User: The target is an LprI family lysozyme inhibitor from Escherichia, possibly just one domain, and the design is a 75-residue minibinder.

Target sequence: MQLRAQEQAKYEAEKQIERQAQLQPQKADNLDQSRMAFANADSDLSTVWSKLTPAKKKDLLPSQRQWIKTKDAMCGKVSMQGTDAEVKKMVDCQTQMTLSRIAFLRNQ

Starting design: QTLAKKLADEATKKPIRTIGELFREFLKAKKKLTKILKKQGKSAKEIKESVEELKENMIENQKKYFKENGIDYDF

Computed backbone of the complex, before any changes:
């Protein structure tokens, strides 16, 4: 019983190590995908904003400016500098907030 | 000049006004750079170093453009 539990724990630890070794090439590919997702979300936001009437833009501009500040404070400013992990975390956060803002603007 | 610098200059020749556009142009230039270097038989290490040079040169070009045009953005 005790020996069997020790062997299961060793097996699970070895599987964890193997899983981490397999993830490293995927991290580089995943960052590129995150950058493209942000580029697409950023472009979609610009398009949605550009289709608002001038009166609506005037009404929404103060909240849009505050939303940008909140997004940057929560996620970190969009940057290409930093470790791949730091950049990916920031970029994914920025993308998620941008997609939420797009949905908000489309209902205005 | 290096191929990475040449491609960085080409990728930033037209105005890039947002970071999202910068990401898109970087990925296009990275794909082109990587394809050329693989055809030349460069190692994975050499390609990675060249891609880093591409990134650094594109960032530097965009910092100059933003500064020269009064855009206050901190890369």
């Amino acid at each position: 019983m005790q020996l069997r539990a020790q062997e299961q724990a060793k097996y699970e630890a070895e599987k964890q190590i193997e899983r981490q070794a397999q993830l490293q090439p995927q991290k580089a590919d995943n960052l590129d995908q995150s950058r493209m997702a942000f580029a697409n979300a950023d472009s979609d936001l610009s398009t949605v904003w550009s289709k608002l009437t001038p009166a609506k833009k005037k009404d929404l501009l103060p909240s849009q400016r505050q939303w940008i500040k909140t997004k940057d404070a929560m996620c970190g400013k969009v940057s290409m500098q930093g470790t791949d992990a730091e950049v990916k975390k920031m970029v994914d956060c920025q993308t998620q907030m941008t997609l939420s803002r797009i949905a908000f603007l489309r209902n205005q | 000049q290096t191929l990475a610098k040449k491609l960085a200059d080409e990728a930033t020749k037209k105005p890039i006004r947002t970071i999202g556009e910068l990401f898109r142009e970087f990925l296009k230039a990275k794909k082109k750079l990587t394809k050329i270097l693989k055809k030349q038989g460069k190692s994975a290490k050499e390609i990675k170093e060249s891609v880093e040079e591409l990134k650094e040169n594109m960032i530097e070009n965009q910092k100059k453009y933003f500064k020269e045009n009064g855009i206050d953005y901190d890369f």

How does the design sit?

Advisor: All the structures and outcomes here are computed predictions, plausible but never measured. The binder's second helix supplies most of the interface. Its Phe23 nestles among the target's Arg35, Phe38, Val78, Ser79, Met80 and Val91, while binder Leu22, Phe26, Lys55 and Ile59 surround that Met80. Along the target's helix, the binder's Arg24 hydrogen-bonds to Asn40 and the Ala39 backbone, Thr18 bonds to Asp42, and Lys30 forms a salt bridge with Asp32.

User: The first step puts phenylalanine in place of Leu27. What happens?

Advisor: Predicted binding is about the same. Leucine lies against the target's Asp32, Arg35 and Met36, and the ring trades Arg35 for Ala28. This patch seems to accommodate extra bulk without rewarding it, so the starting design remains the incumbent, the best so far.

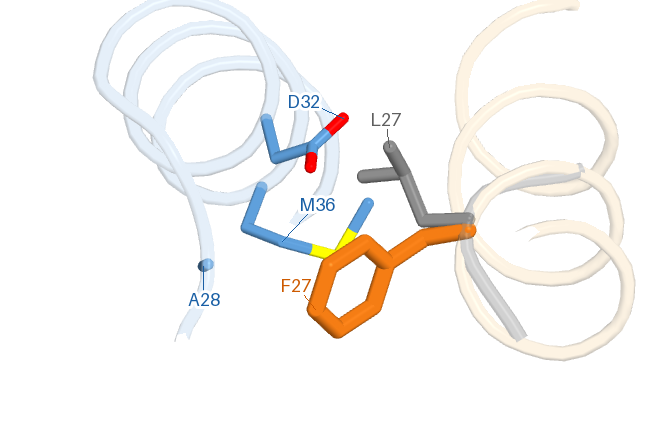
Phenylalanine in place of Leu27 near target Ala28, Asp32 and Met36, with the old side chain gray, the new one orange and target residues blue. Throughout, dashed lines are the polar contacts of just the one model drawn; the discussion ignores those that don't recur across predictions.

User: What about lysine in place of Arg24, with aspartate in place of Lys30?

Advisor: The pair is predicted to bind far more weakly and is dropped. The original residues supply hydrogen bonds to target Ala39 and Asn40 and the bridge to Asp32. The variant has no reliable placement, so its contacts are unknown and neither swap can be singled out.

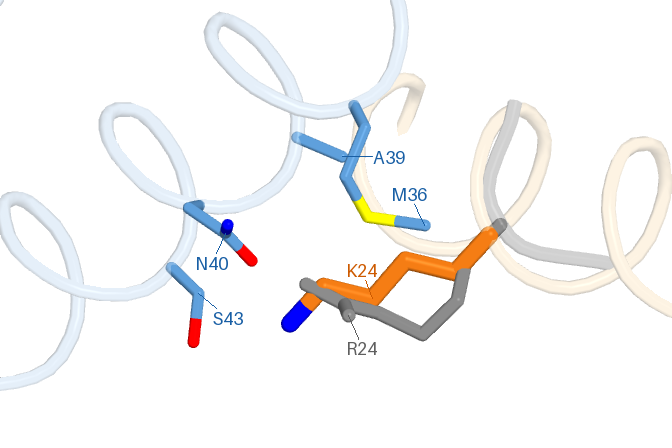
Lysine in place of Arg24, with target Met36, Ala39, Asn40 and Ser43.

User: And serine in place of Gly20, with valine in place of Leu27?

Advisor: This design is predicted to bind more tightly and becomes the incumbent. Glycine only grazes the target's Phe38, Ala39 and Asp42, whereas serine rests against them and hydrogen-bonds to Asp42. Valine keeps leucine's partners, and binder Arg24 gains contact with target Met36. A hydroxyl meeting a carboxylate is a plausible benefit, though the swaps share the credit.

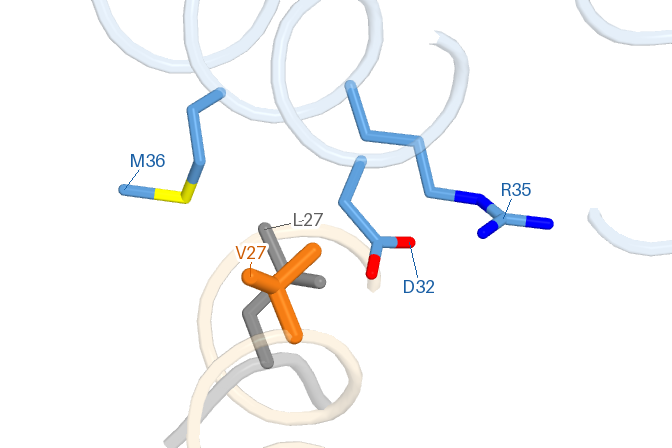
Valine in place of Leu27, with target Asp32, Arg35 and Met36.

User: How does glutamate in place of Lys48 fare?

Advisor: It leaves predicted binding essentially unchanged. Neither residue makes lasting contact with the target from this spot on the third helix, which probably explains why reversing the charge matters little. Lys48 stays.

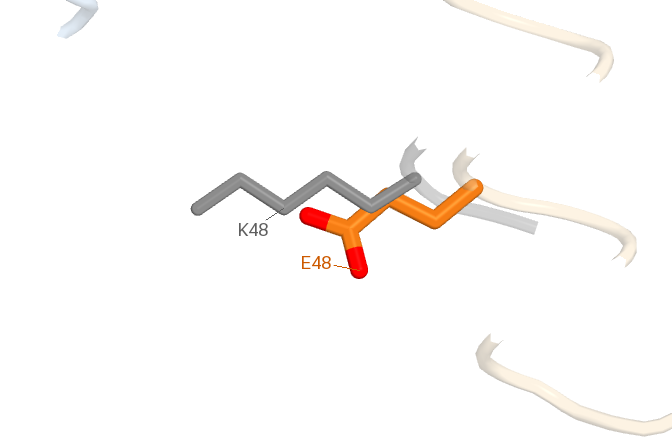
Glutamate in place of Lys48, with no target residue close enough to show.

User: Suppose we put tyrosine in place of Phe26?

Advisor: The variant is predicted to bind about as tightly as the incumbent, which stands. Both rings lie against the target's Arg35 and Met80, and the added hydroxyl finds no hydrogen-bond partner on the target.

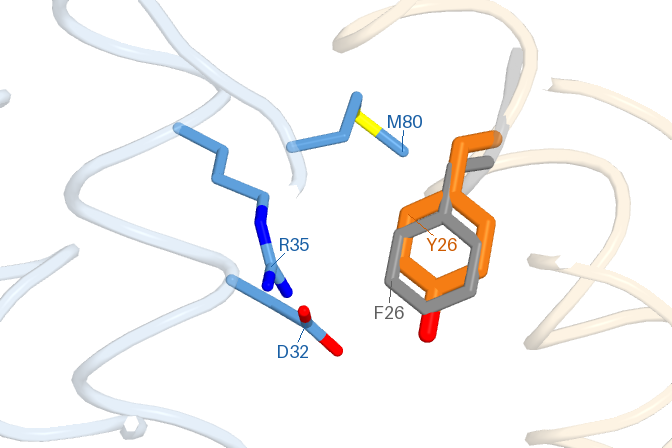
Tyrosine in place of Phe26, with target Asp32, Arg35 and Met80.

User: What does aspartate in place of Lys30 do alone?

Advisor: There is no clear change in predicted binding, and Lys30 is retained. The salt bridge to target Asp32 gives way to neighboring negative charges, but lysine also sits near the target's positive Arg35, so its net value may be small. This hints that the Arg24 swap contributed to the earlier pair's loss.

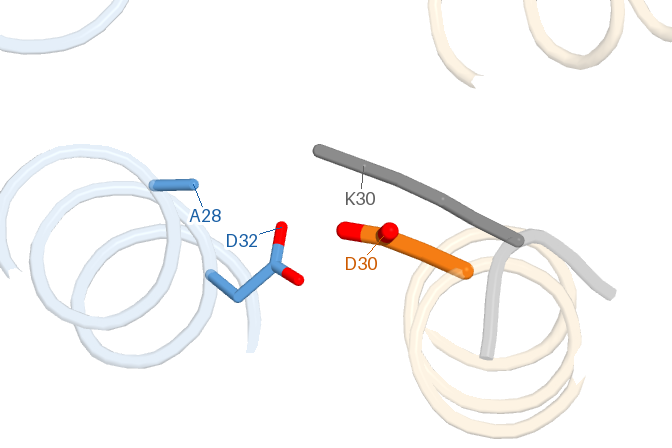
Aspartate in place of Lys30, with target Ala28 and Asp32.

User: Next is glutamate in place of Lys5, with lysine in place of Arg24.

Advisor: That combination is predicted to bind more weakly and is set aside. Binder position 5 has no sustained target contact either way. Lys24 still touches target Met36 and Ala39 but loses the hydrogen bonds to Ala39 and Asn40. Those are the likelier cause, since lysine keeps the charge but lacks arginine's broad array of donors.

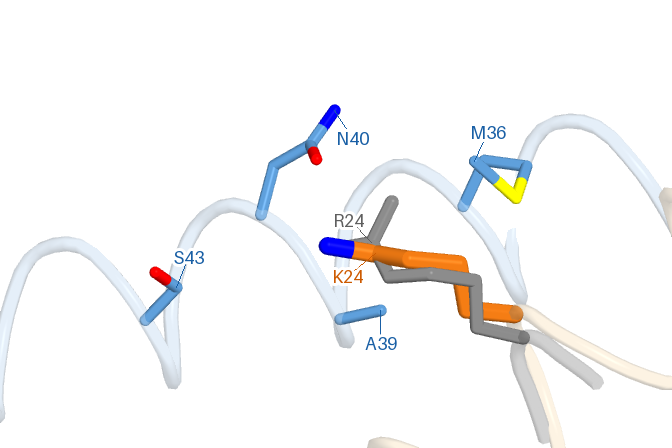
Lysine in place of Arg24, with target Met36, Ala39, Asn40 and Ser43.

User: And leucine in place of Arg24?

Advisor: Leucine is predicted to bind more weakly, so Arg24 stays. It preserves the nonpolar contact with target Met36 and Ala39, but its side chain cannot hydrogen-bond. As a lone swap, it gives firmer evidence that arginine's polar end matters.

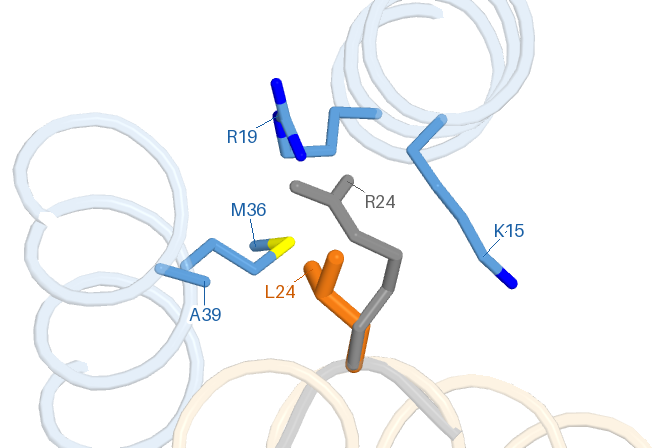
Leucine in place of Arg24, with target Lys15, Arg19, Met36 and Ala39.

User: What about tyrosine in place of Arg24, with glutamate in place of Lys30?

Advisor: Together they are predicted to bind much more weakly, and the incumbent holds. Tyrosine touches only the target's Met36, giving up Ala39 and Asn40, while glutamate brings negative charge beside target Asp32. Aspartate is tolerated there, so I suspect the tyrosine more, although the effects could compound.

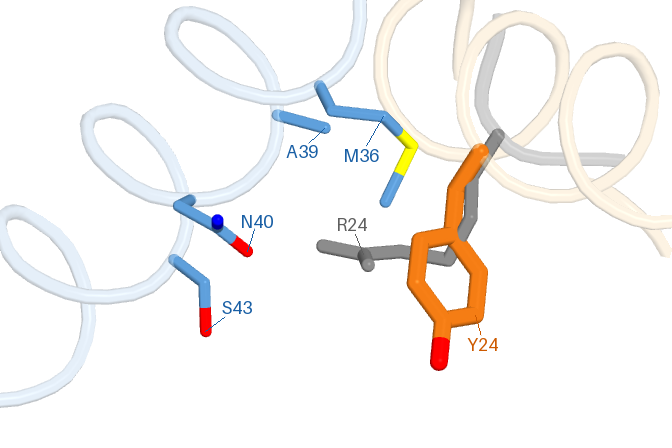
Tyrosine in place of Arg24, with target Met36, Ala39, Asn40 and Ser43.

User: How about tryptophan in place of Phe26?

Advisor: With tryptophan the design is predicted to bind more weakly, and Phe26 remains. The larger ring still meets target Arg35 and Met80, but binder Ser20 loses touch with Phe38, and binder Phe23 with Ser79. Since tyrosine fits, the double ring may simply be too bulky.

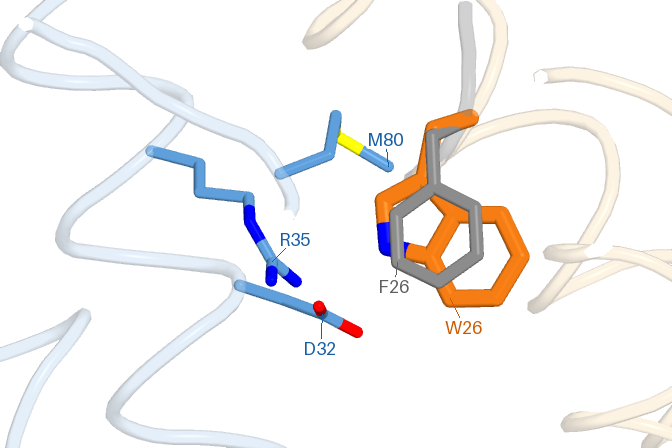
Tryptophan in place of Phe26, with target Asp32, Arg35 and Met80.

User: What comes of tyrosine in place of Phe66?

Advisor: It is predicted to bind more tightly, giving a new incumbent. The contacts do not explain why. Neither ring on the third helix engages the target steadily, while binder Ser20 loses some packing and binder Tyr73 loses its hydrogen bond to target Val78. An effect on the binder's own fold is only a guess.

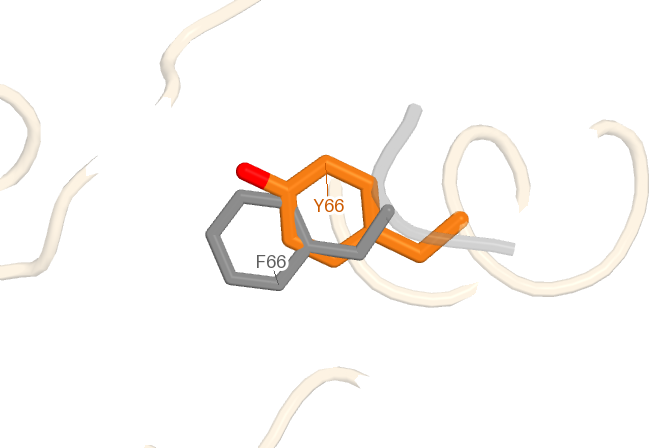
Tyrosine in place of Phe66, with no target residue close enough to show.

User: Now consider arginine in place of Ser20, with glutamine in place of Arg24.

Advisor: This version is predicted to bind far more weakly and is discarded. Arg20 forms a salt bridge with target Asp42 and reaches Ser43, but Gln24 lacks the hydrogen bonds to Ala39 and Asn40, and the binder shifts on the target. The new bridge apparently cannot compensate, and the long side chain at 20 might itself disturb the fit.

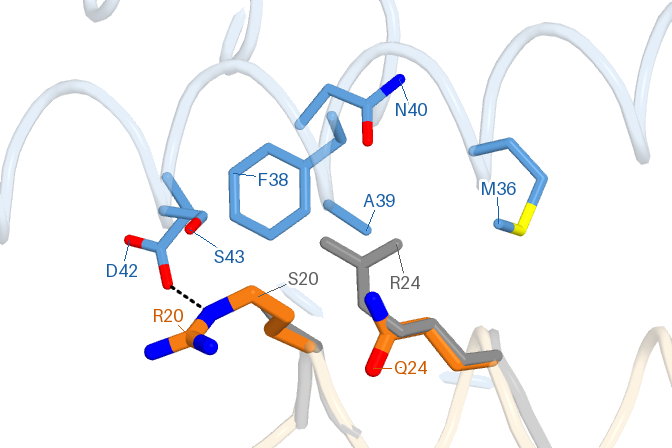
Arginine in place of Ser20 and glutamine in place of Arg24, near target Ala39, Asn40, Asp42 and Ser43.

User: And tyrosine in place of Ile19, with tyrosine in place of Phe26?

Advisor: They too are predicted to bind much more weakly, and neither is kept. Tyr19 extends isoleucine's contact with target Val78 to Ser79, while binder Phe23 and Phe75 lose Ser79. Tyr26 keeps its partners and is harmless alone in an earlier design, so crowding of the target's loop by Tyr19 is the more plausible cause.

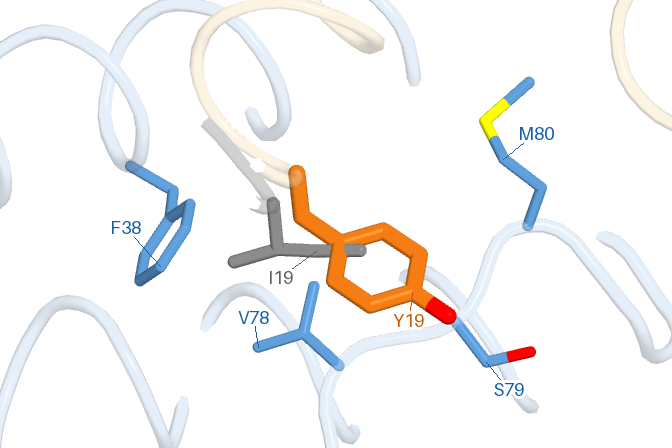
Tyrosine in place of Ile19, with target Phe38, Val78, Ser79 and Met80.

User: What does tyrosine in place of Lys55 give?

Advisor: A design predicted to bind far more weakly, so Lys55 stays. Both side chains touch target Met80 from the third helix, and binder Phe23 and Phe75 again lose Ser79. A rigid ring may fit less well than lysine's flexible chain, though the contacts hardly account for so large a loss.

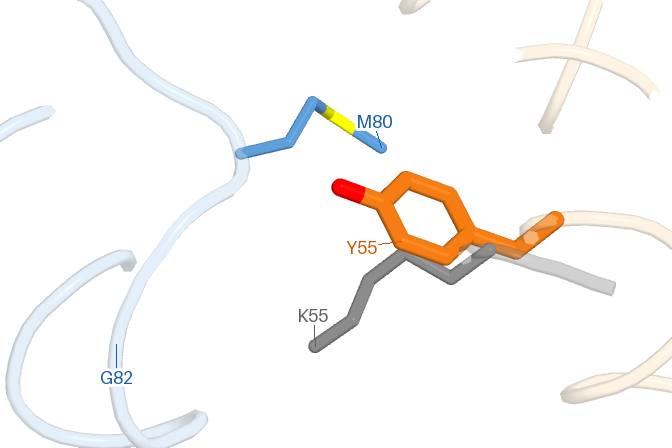
Tyrosine in place of Lys55, with target Met80 and Gly82.

User: How about isoleucine in place of Val27, with histidine in place of Phe75?

Advisor: Predicted binding holds level, and the incumbent is unchanged. Ile27 keeps target Asp32 and Met36 but loses Arg35. At the binder's tail, His75 retains the backbone hydrogen bond to target Ser79 and adds one between its own backbone and that of Met80. Such bonds need no particular side chain, which may explain the tolerance.

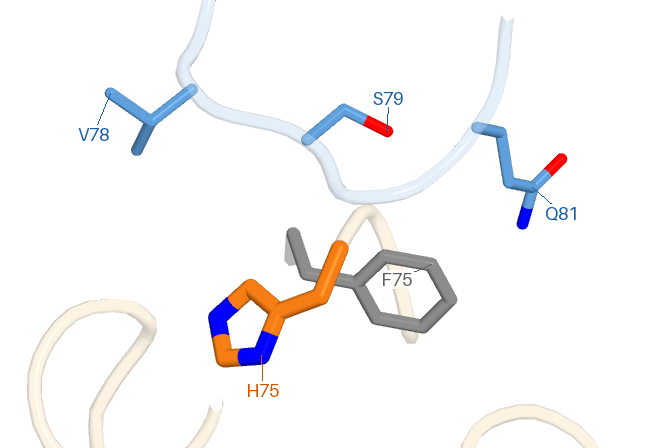
Histidine in place of Phe75, with target Val78, Ser79 and Gln81.

User: And phenylalanine in place of Ile59, with tyrosine in place of Lys63?

Advisor: The pair is predicted to bind far more weakly and is not adopted. Isoleucine rests against target Met80, whereas phenylalanine merely brushes Gln81. Tyr63 loses even lysine's faint contact with Gln81. These rings may disrupt how the third helix meets the target's loop, but their shares cannot be separated.

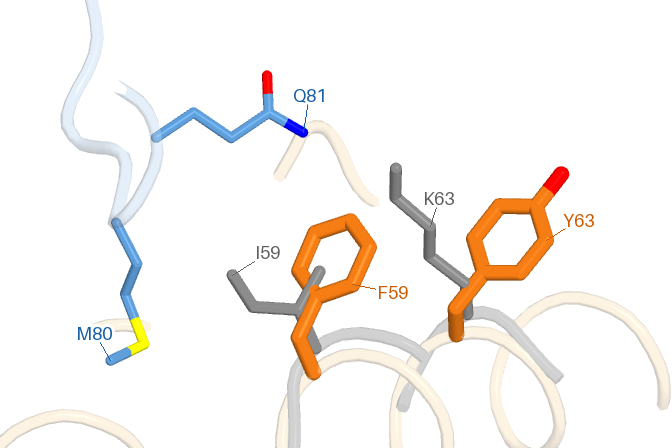
Phenylalanine in place of Ile59 and tyrosine in place of Lys63, with target Met80 and Gln81.

User: What about alanine in place of Asn57, with leucine in place of Ile71?

Advisor: This variant is predicted to bind more tightly and takes over as incumbent. Neither position has lasting target contact before or after, and binder Phe75 loses its bond to target Ser79, so the interface offers no explanation. Alanine favors helices more than asparagine does and might steady the third helix, but Leu71, in a loop, could matter as much.

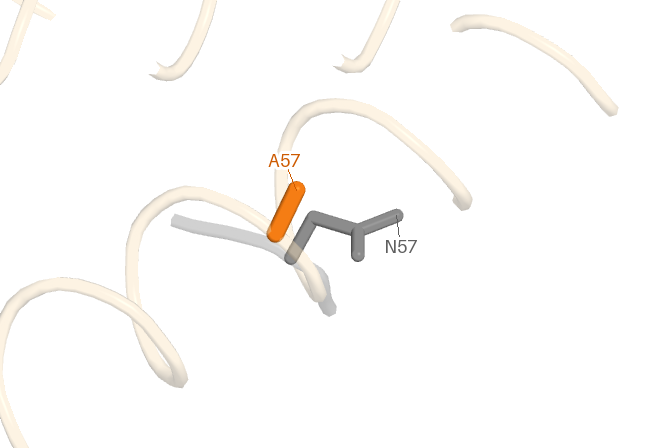
Alanine in place of Asn57, with no target residue close enough to show.

User: Suppose we put methionine in place of Phe23 and glutamine in place of Phe26?

Advisor: The result is predicted to bind much more weakly, so both phenylalanines stay. Met23 keeps target Arg35, Met80 and Val91 but loses Phe38. Gln26 hydrogen-bonds to Arg35 yet gives up Met80, as does binder Lys55. A polar bond seems a poor exchange for aromatic packing in this largely hydrophobic patch.

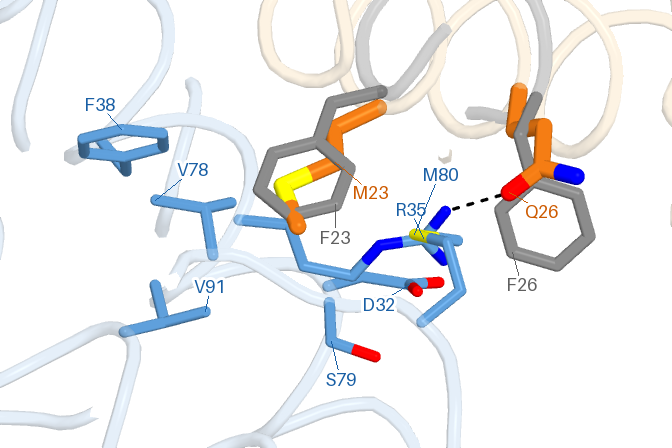
Methionine in place of Phe23 and glutamine in place of Phe26, near target Arg35, Phe38, Met80 and Val91.

User: And glycine in place of Leu22, with glutamine in place of Asp74?

Advisor: That design is predicted to bind more weakly, and the incumbent stands. Glycine scarcely reaches target Met80, which leucine covers, and binder Lys55 also loses it. Binder position 74 only moves from skimming target Lys77 to skimming Val78. Glycine is the likelier cause, as it removes packing and tends to loosen helices.

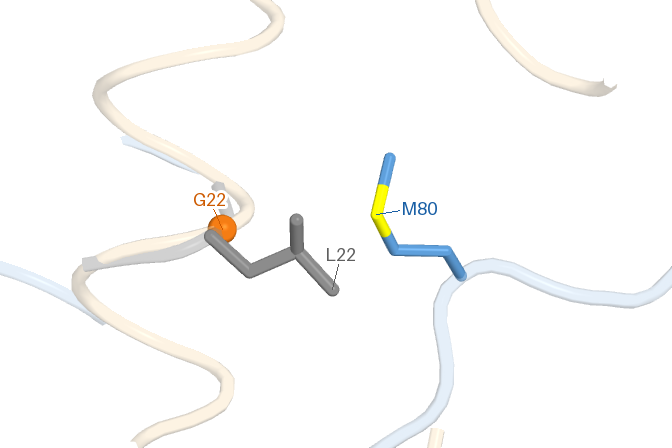
Glycine in place of Leu22, with target Met80.

User: Which design is best overall?

Advisor: The incumbent carrying Ser20, Val27, Ala57, Tyr66 and Leu71. It is predicted to bind far more tightly than the start, with a confidently modelled interface.

Final design: QTLAKKLADEATKKPIRTISELFREFVKAKKKLTKILKKQGKSAKEIKESVEELKEAMIENQKKYYKENGLDYDF

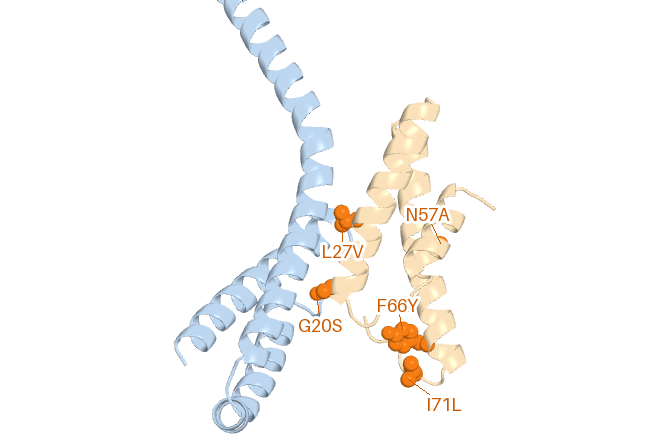
The final complex, with the target pale blue, the binder pale orange and side chains that differ from the start as orange spheres.

User: So what does this target want from a binder?

Advisor: The predictions favor hydrophobic cover around the target's Met80. Binder Phe23 reaches it along with Arg35, Phe38 and Val91, supported by Leu22, a single aromatic ring at 26 and flexible Lys55, while Ile19 lies against target Val78 and Ser79.

On the target's helix, they favor binder Arg24 bonding to Ala39 and Asn40, since every variant replacing it is predicted to bind more weakly. They also favor Ser20 facing Asp42, paired with Val27. Binder position 27 accepts several hydrophobic residues, and the salt bridge from Lys30 appears dispensable. Positions away from the interface can matter too, for reasons the contacts leave open.

The changes to avoid are tryptophan at 26, tyrosine at 55 and, less certainly because they come in paired swaps, rings at 19, 59 and 63 or stripping the hydrophobic cover from Met80.